# Side-chain changes in a minibinder for a plasmid stabilization protein

The target is a plasmid stabilization protein from Gammaproteobacteria: MANYLVQKAASFRLDEIYQYSLNQWGEKKAKVYISELFDTFSTIEKNKLLSRSIPSEFSVRGYYYQHKKHFVYWKYLKSGEIGIVTILHQRMHQLKHFKNLPVV

The starting design is a 71-residue minibinder: MSEKEFEKAKKEILELIKNIKKDEDIAFVLAALAKKKKMSKKDIKRLIKEVSEERGLDEELVLFVFSIGYQ

The predicted pose of the binder on its target:
């Protein structure tokens, strides 16, 4: 039914999100949130126009879609399916400006 | 930049990231450092390739996440 592939990095991030959610809010809420992320992958696959493109001067053709506090990043695969590349918390966008990097 | 300048920048960057393990975290750091150093597109592509090779990273994933962070 679903025509998307969860890539290795995204699968790892799903595990991290689950463990964080489990620790903060318990198993019931953690499972619900993971289910919402999988629903989001289906929404992306069925309604690709809802996603925004990542502007890139490096010929990377990627897209993103926000669900609550997370950004789901995806791309087209050679098969024509979509690949869910990674999932980043919106706070990770803040970190892209060197706020928590090693001593520079 | 000159070859000498590039090699110096790469050496500094490798030292800064030596204790960062995840490909995605390294990619964000590279994006921030490339912006700070105002590196050319050519030098950026070379940097990503060489750092990925030296650290055993997934170059395709690194480039993808770099592009997110470089925005």
């Amino acid at each position: 039914m679903a025509n998307y592939l969860v890539q290795k990095a995204a699968s790892f991030r799903l595990d991290e999100i689950y463990q964080y959610s489990l620790n903060q809010w318990g198993e019931k809420k953690a499972k619900v949130y993971i289910s919402e992320l999988f629903d989001t992958f289906s929404t992306i696959e069925k309604n690709k126009l809802l996603s925004r493109s990542i502007p890139s001067e490096f010929s990377v053709r990627g897209y993103y879609y926000q669900h609550k506090k997370h950004f789901v990043y995806w791309k087209y695969l050679k098969s024509g399916e979509i690949g869910i590349v990674t999932i980043l918390h919106q706070r990770m966008h803040q970190l892209k400006h060197f706020k928590n990097l090693p001593v520079v | 930049m000159s070859e000498k300048e590039f090699e110096k920048a790469k050496k500094e960057i490798l030292e800064l990231i030596k204790n960062i393990k995840k490909d995605e975290d390294i990619a964000f750091v590279l994006a921030a450092l490339a912006k700070k150093k105002k590196m050319s597109k050519k030098d950026i592509k070379r940097l990503i390739k060489e750092v990925s090779e030296e650290r055993g990273l997934d170059e395709e994933l690194v480039l993808f996440v770099f592009s997110i962070g470089y925005q």

The binder's fourth helix lies against a target loop containing Ile54, Phe58 and Val60, and reaches the strand residues Tyr73 and Val85. Its third helix also meets target Phe58, while its second meets target Thr86, Leu88 and Met92.

All structures and binding outcomes here are computed predictions, not laboratory measurements. Each candidate makes one change to the template, the best design so far.

## Gln71Val

How does Gln71Val affect the thermodynamic favourability of binding? It is predicted to be essentially unaffected. In the binder's terminal loop, glutamine rests against target Pro55 and hydrogen-bonds to its backbone. Valine keeps only the packing, suggesting that this bond is dispensable. The template stays.

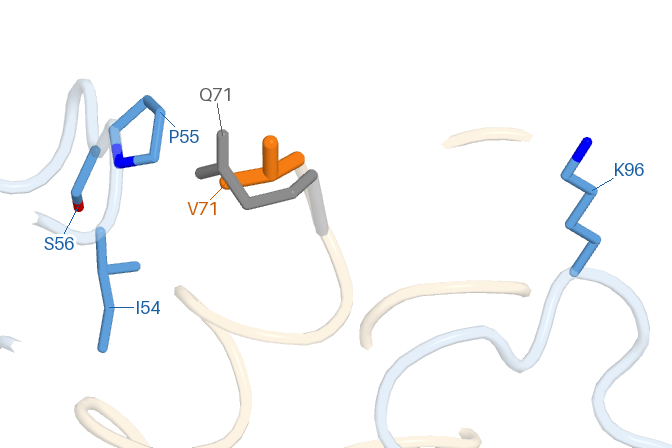
Gln71Val near target Pro55 and Ser56, with the old side chain gray, the new one orange and target residues blue. Throughout, dashed lines are the polar contacts of just the one model drawn; the text goes by what most predictions agree on, which may be fewer bonds.

## Ile44Val

Does Ile44Val weaken the interaction? No, the modelled interaction hardly changes. Both side chains reach target Phe58 from the third helix, so isoleucine's extra carbon seems unnecessary. The change is not kept.

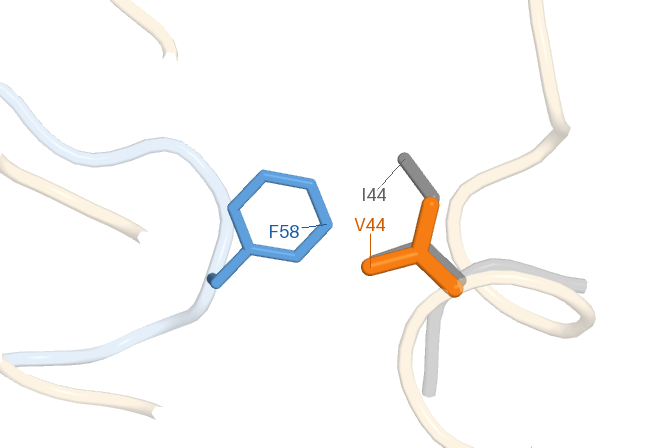
Ile44Val beside target Phe58.

## Ile68Met

Does Ile68Met strengthen binding? No, predicted binding stays about the same. Flexible methionine takes over isoleucine's contacts from the fourth helix to target Ile54 and Tyr73. Either hydrophobic shape appears to serve, and isoleucine remains.

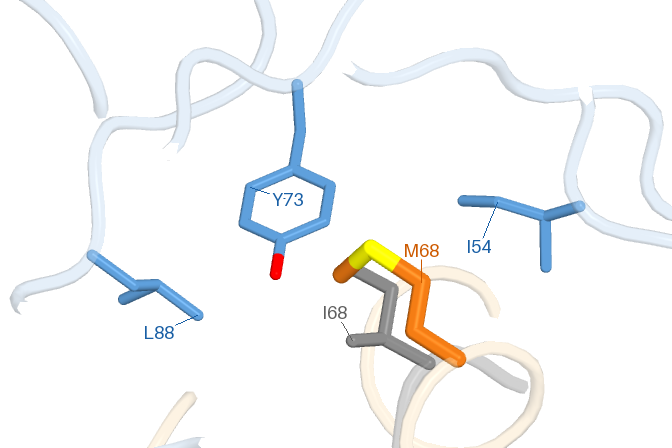
Ile68Met with target Ile54, Tyr73 and Leu88.

## Leu16Phe

Briefly, what does Leu16Phe do to binding? It has no appreciable predicted effect. This first-helix leucine only grazes target Val104, and phenylalanine finds no consistent partner, so the position probably contributes little directly. The template is unchanged.

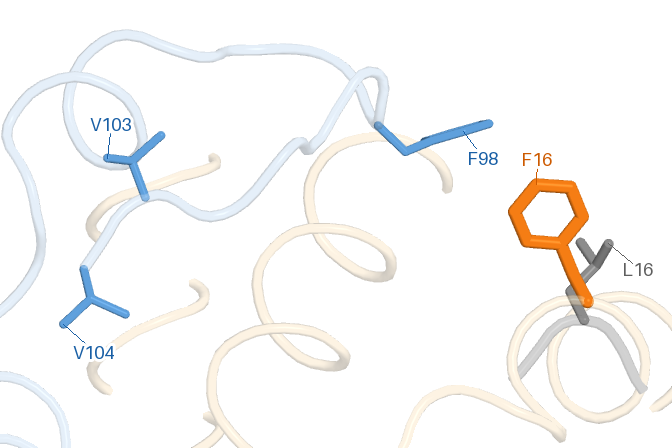
Leu16Phe near target Phe98, Val103 and Val104.

## Gly69Asp

If we introduce Gly69Asp, should the binder improve? No, expect no meaningful difference. Late in the fourth helix, glycine just brushes target Lys96. Aspartate does the same, forming no salt bridge despite its opposite charge. Glycine stays.

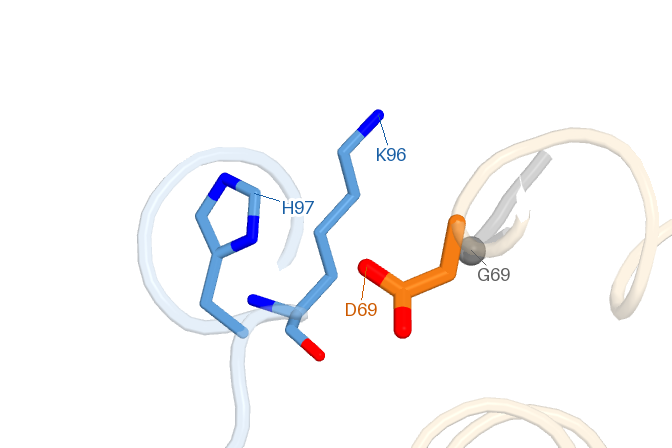
Gly69Asp near target Lys96 and His97.

## Gly69Leu

Is the Gly69Leu candidate a stronger binder than the template? No, it is predicted to be weaker. A faint contact with target Lys96 gives way to an equally faint one with Met92. Leucine adds bulk without gaining real packing, though the contacts do not explain the decline. It is discarded.

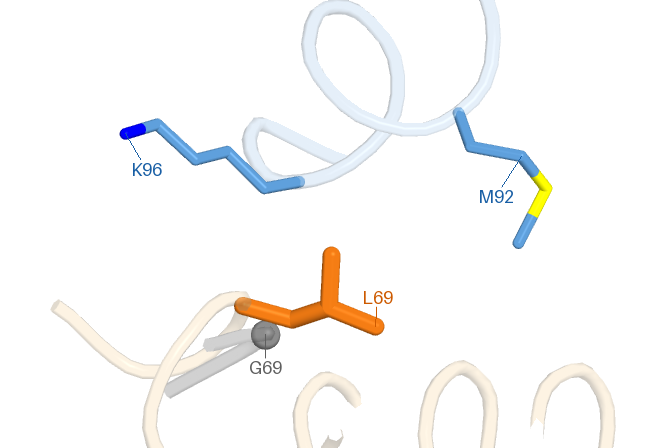
Gly69Leu near target Met92 and Lys96.

## Ala32Asn

How does Ala32Asn affect the favourability of binding? In the prediction, it goes up. Alanine in the second helix sits against target Phe98 and Leu101, whereas polar asparagine only skims Lys96, His97 and Phe98. Binder Glu24 meanwhile gains packing against target Leu88, so the benefit may come from a small shift in how the helix sits. This candidate becomes the template.

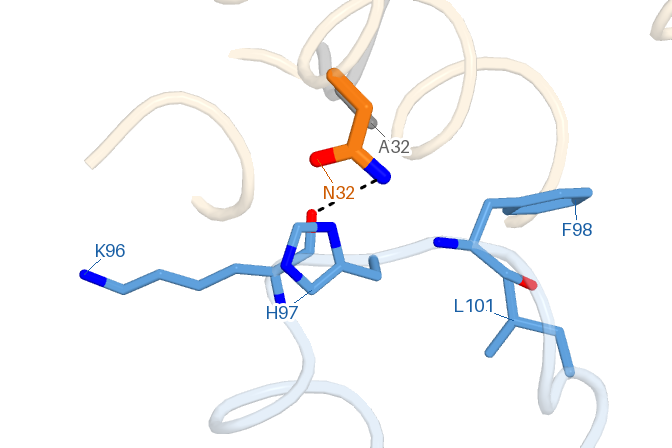
Ala32Asn with target Lys96, His97, Phe98 and Leu101.

## Ser67Val

Does Ser67Val weaken the interaction? No, the modelled interaction tightens. Serine in the fourth helix hydrogen-bonds to target Ser56 and touches Val60. Valine gives up that bond but nestles against target Ile54, Glu57 and Val60, while binder Lys41 loses its hydrogen bond to the target Glu57 backbone. Broader packing on this partly hydrophobic loop apparently outweighs the lost bonds. The template now carries both Asn32 and Val67.

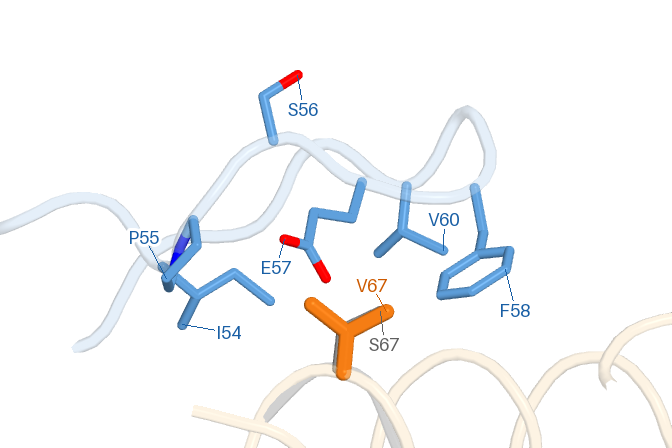
Ser67Val against target Ile54, Ser56, Glu57 and Val60.

## Phe66Leu

Does Phe66Leu strengthen binding? No, predicted binding gets much weaker. Leucine still reaches target Phe58 from the fourth helix, but the pairing of aromatic rings is gone, and binder Glu24 slips off target Leu88. The ring's flat shape may matter more than hydrophobicity alone. Phenylalanine stays.

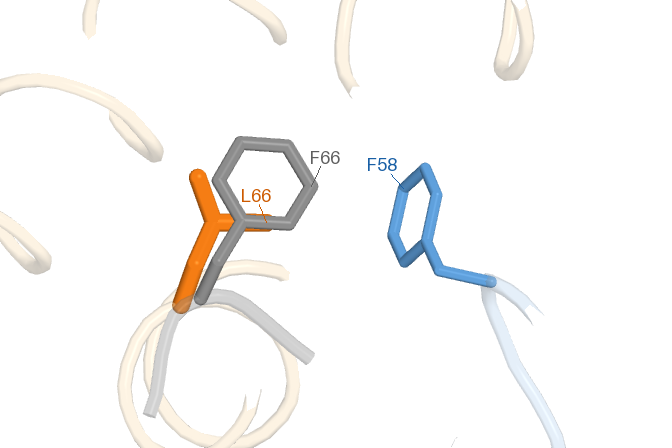
Phe66Leu beside target Phe58.

## Gly69Asp revisited

What does Gly69Asp do to binding on the present template? It is predicted to impair it severely. Glycine's slight contact with target Lys96 is replaced by aspartate lying against Phe98, a poor partner for a charge. That mismatch may contribute, and the change is rejected. A substitution tolerated in one background can be costly in another.

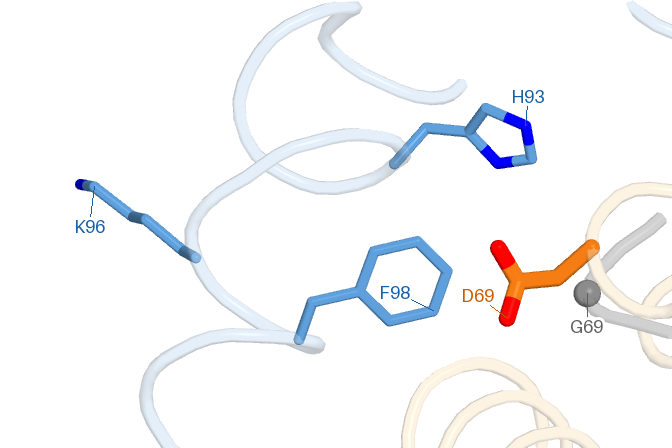
Gly69Asp near target His93, Lys96 and Phe98.

## Phe66Trp

If we introduce Phe66Trp, should the binder improve? No, expect a steep decline. Phenylalanine rests on target Phe58, but the tryptophan candidate has no reliably predicted placement, so its contacts cannot be read. With leucine also faring badly, the position seems to need phenylalanine's particular size and shape, and the template keeps it.

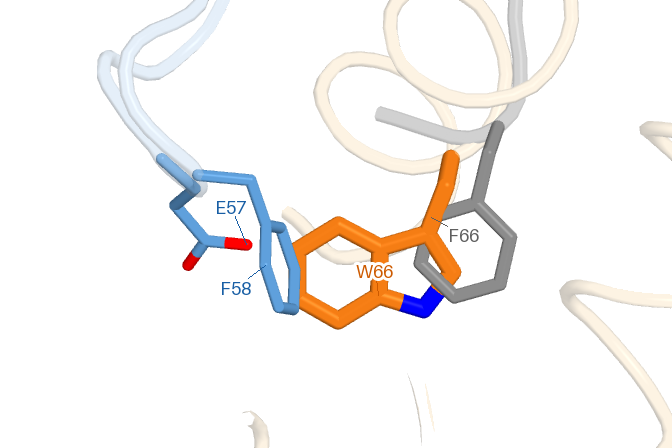
Phe66Trp, overlaid on the template's pose, near target Glu57 and Phe58.

## Leu61Gln

Is the Leu61Gln candidate a stronger binder than the template? No, it is predicted to be far weaker. Leucine in the fourth helix covers target Ala9, while glutamine only brushes Gln7, Ala9 and Val85. Other contacts rearrange, with binder Phe28 leaving target Met92 and binder Ile68 leaving target Ile54. A polar amide probably cannot replace this hydrophobic support, and it is not adopted.

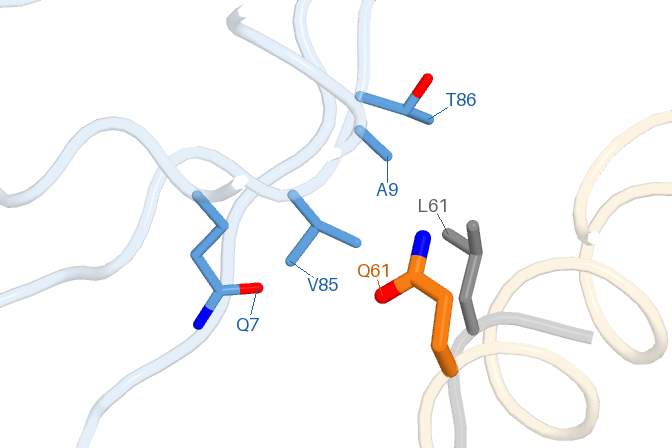
Leu61Gln with target Gln7, Ala9, Val85 and Thr86.

## Ile44Val revisited

How does Ile44Val affect the favourability of binding on this template? The computed result is again about level. Valine preserves the contact with target Phe58, so this slight shortening seems tolerated in both backgrounds. Isoleucine remains.

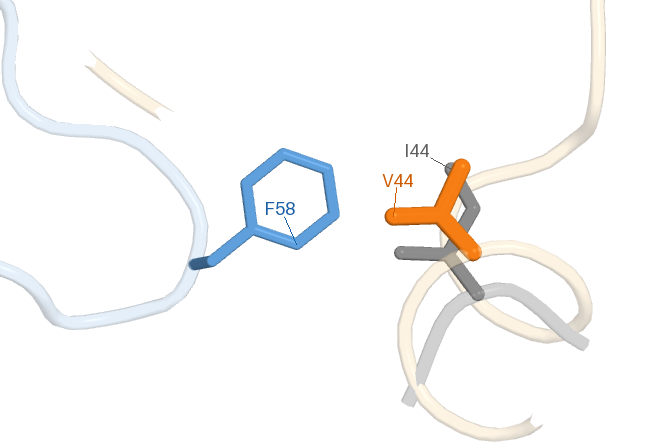
Ile44Val next to target Phe58.

## Phe64Leu

Does Phe64Leu weaken the interaction? Yes, it greatly weakens the modelled interaction. Phenylalanine projects from the fourth helix into a pocket of target Ile54, Val60, Gly62, Tyr73 and Val85. Leucine reaches all of these except Gly62, and presumably fills the space less completely. New contacts elsewhere do not rescue the candidate, so the template stands.

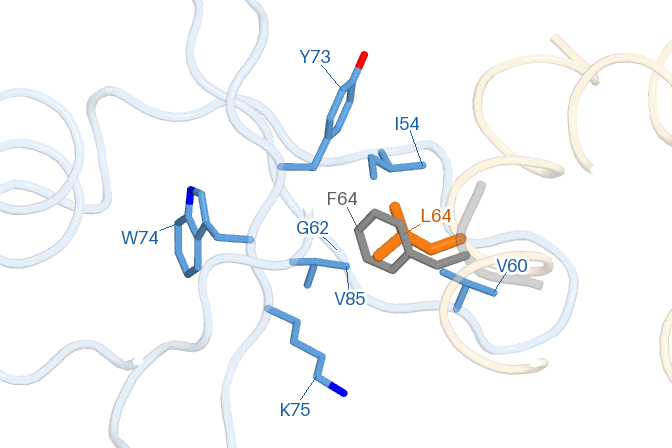
Phe64Leu among target Ile54, Val60, Gly62, Tyr73 and Val85.

## Glu24Asp

Does Glu24Asp strengthen binding? No, predicted binding falls sharply. Glutamate in the second helix hydrogen-bonds to target Thr86 and lies against Leu88. The shorter aspartate keeps the bond but loses the packing, and both it and binder Asp25 form salt bridges with target Arg13. Glutamate's reach may be worth more than these charge pairs, and it is retained.

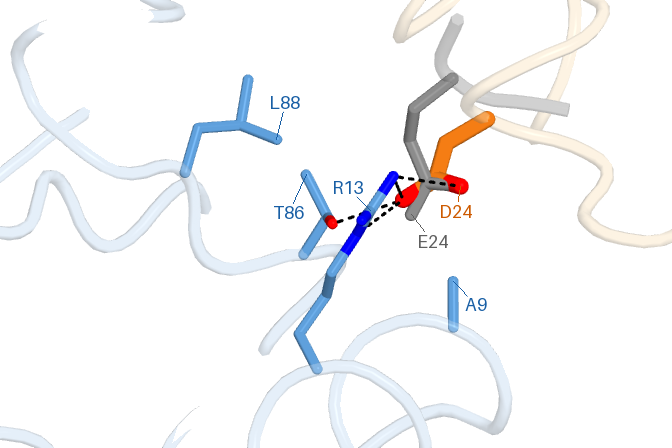
Glu24Asp with target Arg13, Thr86 and Leu88.

## Gly69Leu revisited

In short, what does Gly69Leu now do to binding? It is predicted to impair it heavily. Where glycine grazes target Lys96, leucine grazes Met92 and Leu95. Binder Glu24 and Phe28 both lose target Leu88, and binder Tyr70 loses target Phe58. Added bulk here may disturb how the helices sit, so glycine stays.

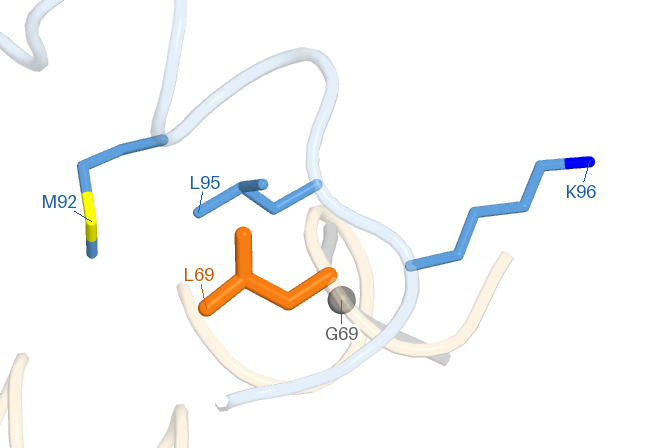
Gly69Leu near target Met92, Leu95 and Lys96.

## Lys41Met

If we introduce Lys41Met, should the binder improve? No, expect a large decline. Lysine in the third helix lies against target Phe58, and methionine touches both Phe58 and Glu57. However, binder Leu63 loses target Phe58, and binder Val67 loses target Glu57. Those shifts, or the removal of a positive charge near acidic Glu57, may account for the result. The change is dropped.

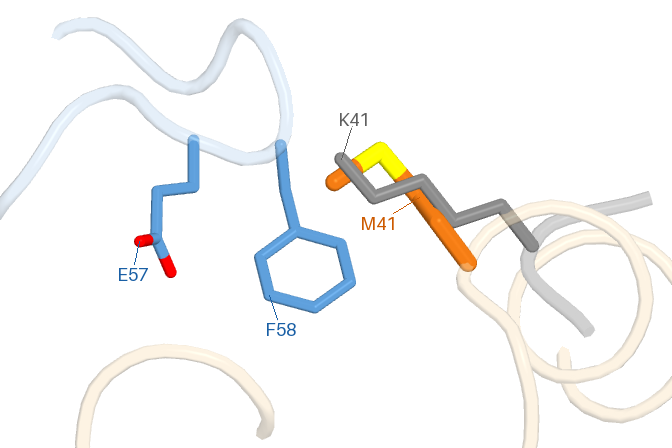
Lys41Met beside target Glu57 and Phe58.

## Leu63Ile

Is the Leu63Ile candidate a stronger binder than the template? No, it is predicted to be weaker. Leucine in the fourth helix fits against target Phe58 and Val60, whereas isoleucine hardly reaches either. The two are equal in size, so branching nearer the backbone probably spoils the fit. Leucine stays.

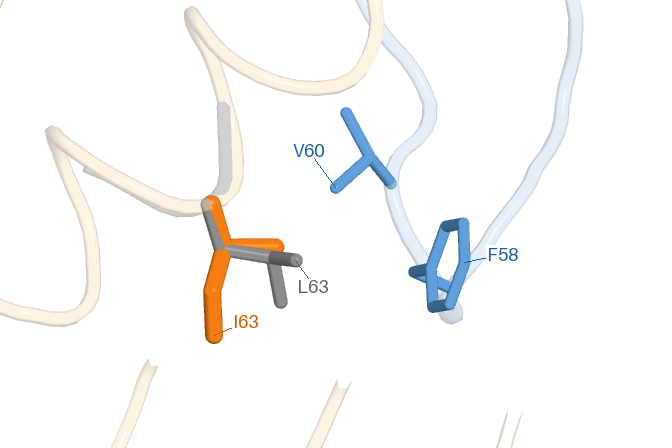
Leu63Ile with target Phe58 and Val60.

## The resulting design

The best design overall carries Ala32Asn and Ser67Val: MSEKEFEKAKKEILELIKNIKKDEDIAFVLANLAKKKKMSKKDIKRLIKEVSEERGLDEELVLFVFVIGYQ

It is predicted to bind far better than the starting design, and its interface is modelled with confidence.

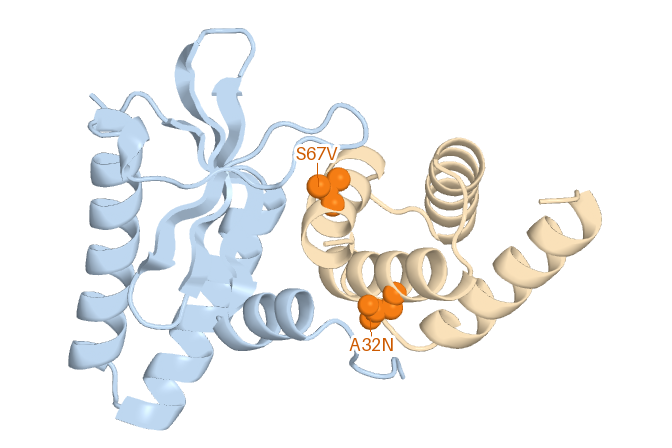
The final complex, with the target pale blue, the binder pale orange and the changed side chains, Asn32 and Val67, as orange spheres.

## What this target wants from a binder

The predictions favor a closely fitted hydrophobic face on the binder's fourth helix. Phe64 fills the pocket around target Val60 and Tyr73, Phe66 meets target Phe58, Leu63 spans target Phe58 and Val60, and Leu61 covers target Ala9. At binder position 67, valine's packing is preferred to serine's hydrogen bond.

Beyond that helix, they favor Lys41 near target Glu57 and Phe58, and Glu24, long enough to reach both target Thr86 and Leu88. Asparagine is preferred to alanine at binder position 32, though its benefit may be indirect. Binder positions 16, 44, 68 and 71 tolerate the changes tried, although only 44 is tested on the final template.

The predictions argue against resizing the binder's Phe64 or Phe66, moving the branch of Leu63, making Leu61 polar, shortening Glu24, replacing Lys41 with methionine, or putting leucine or aspartate in place of Gly69. On this surface, an added salt bridge or extra hydrophobic bulk appears to be a poor substitute for a precise fit.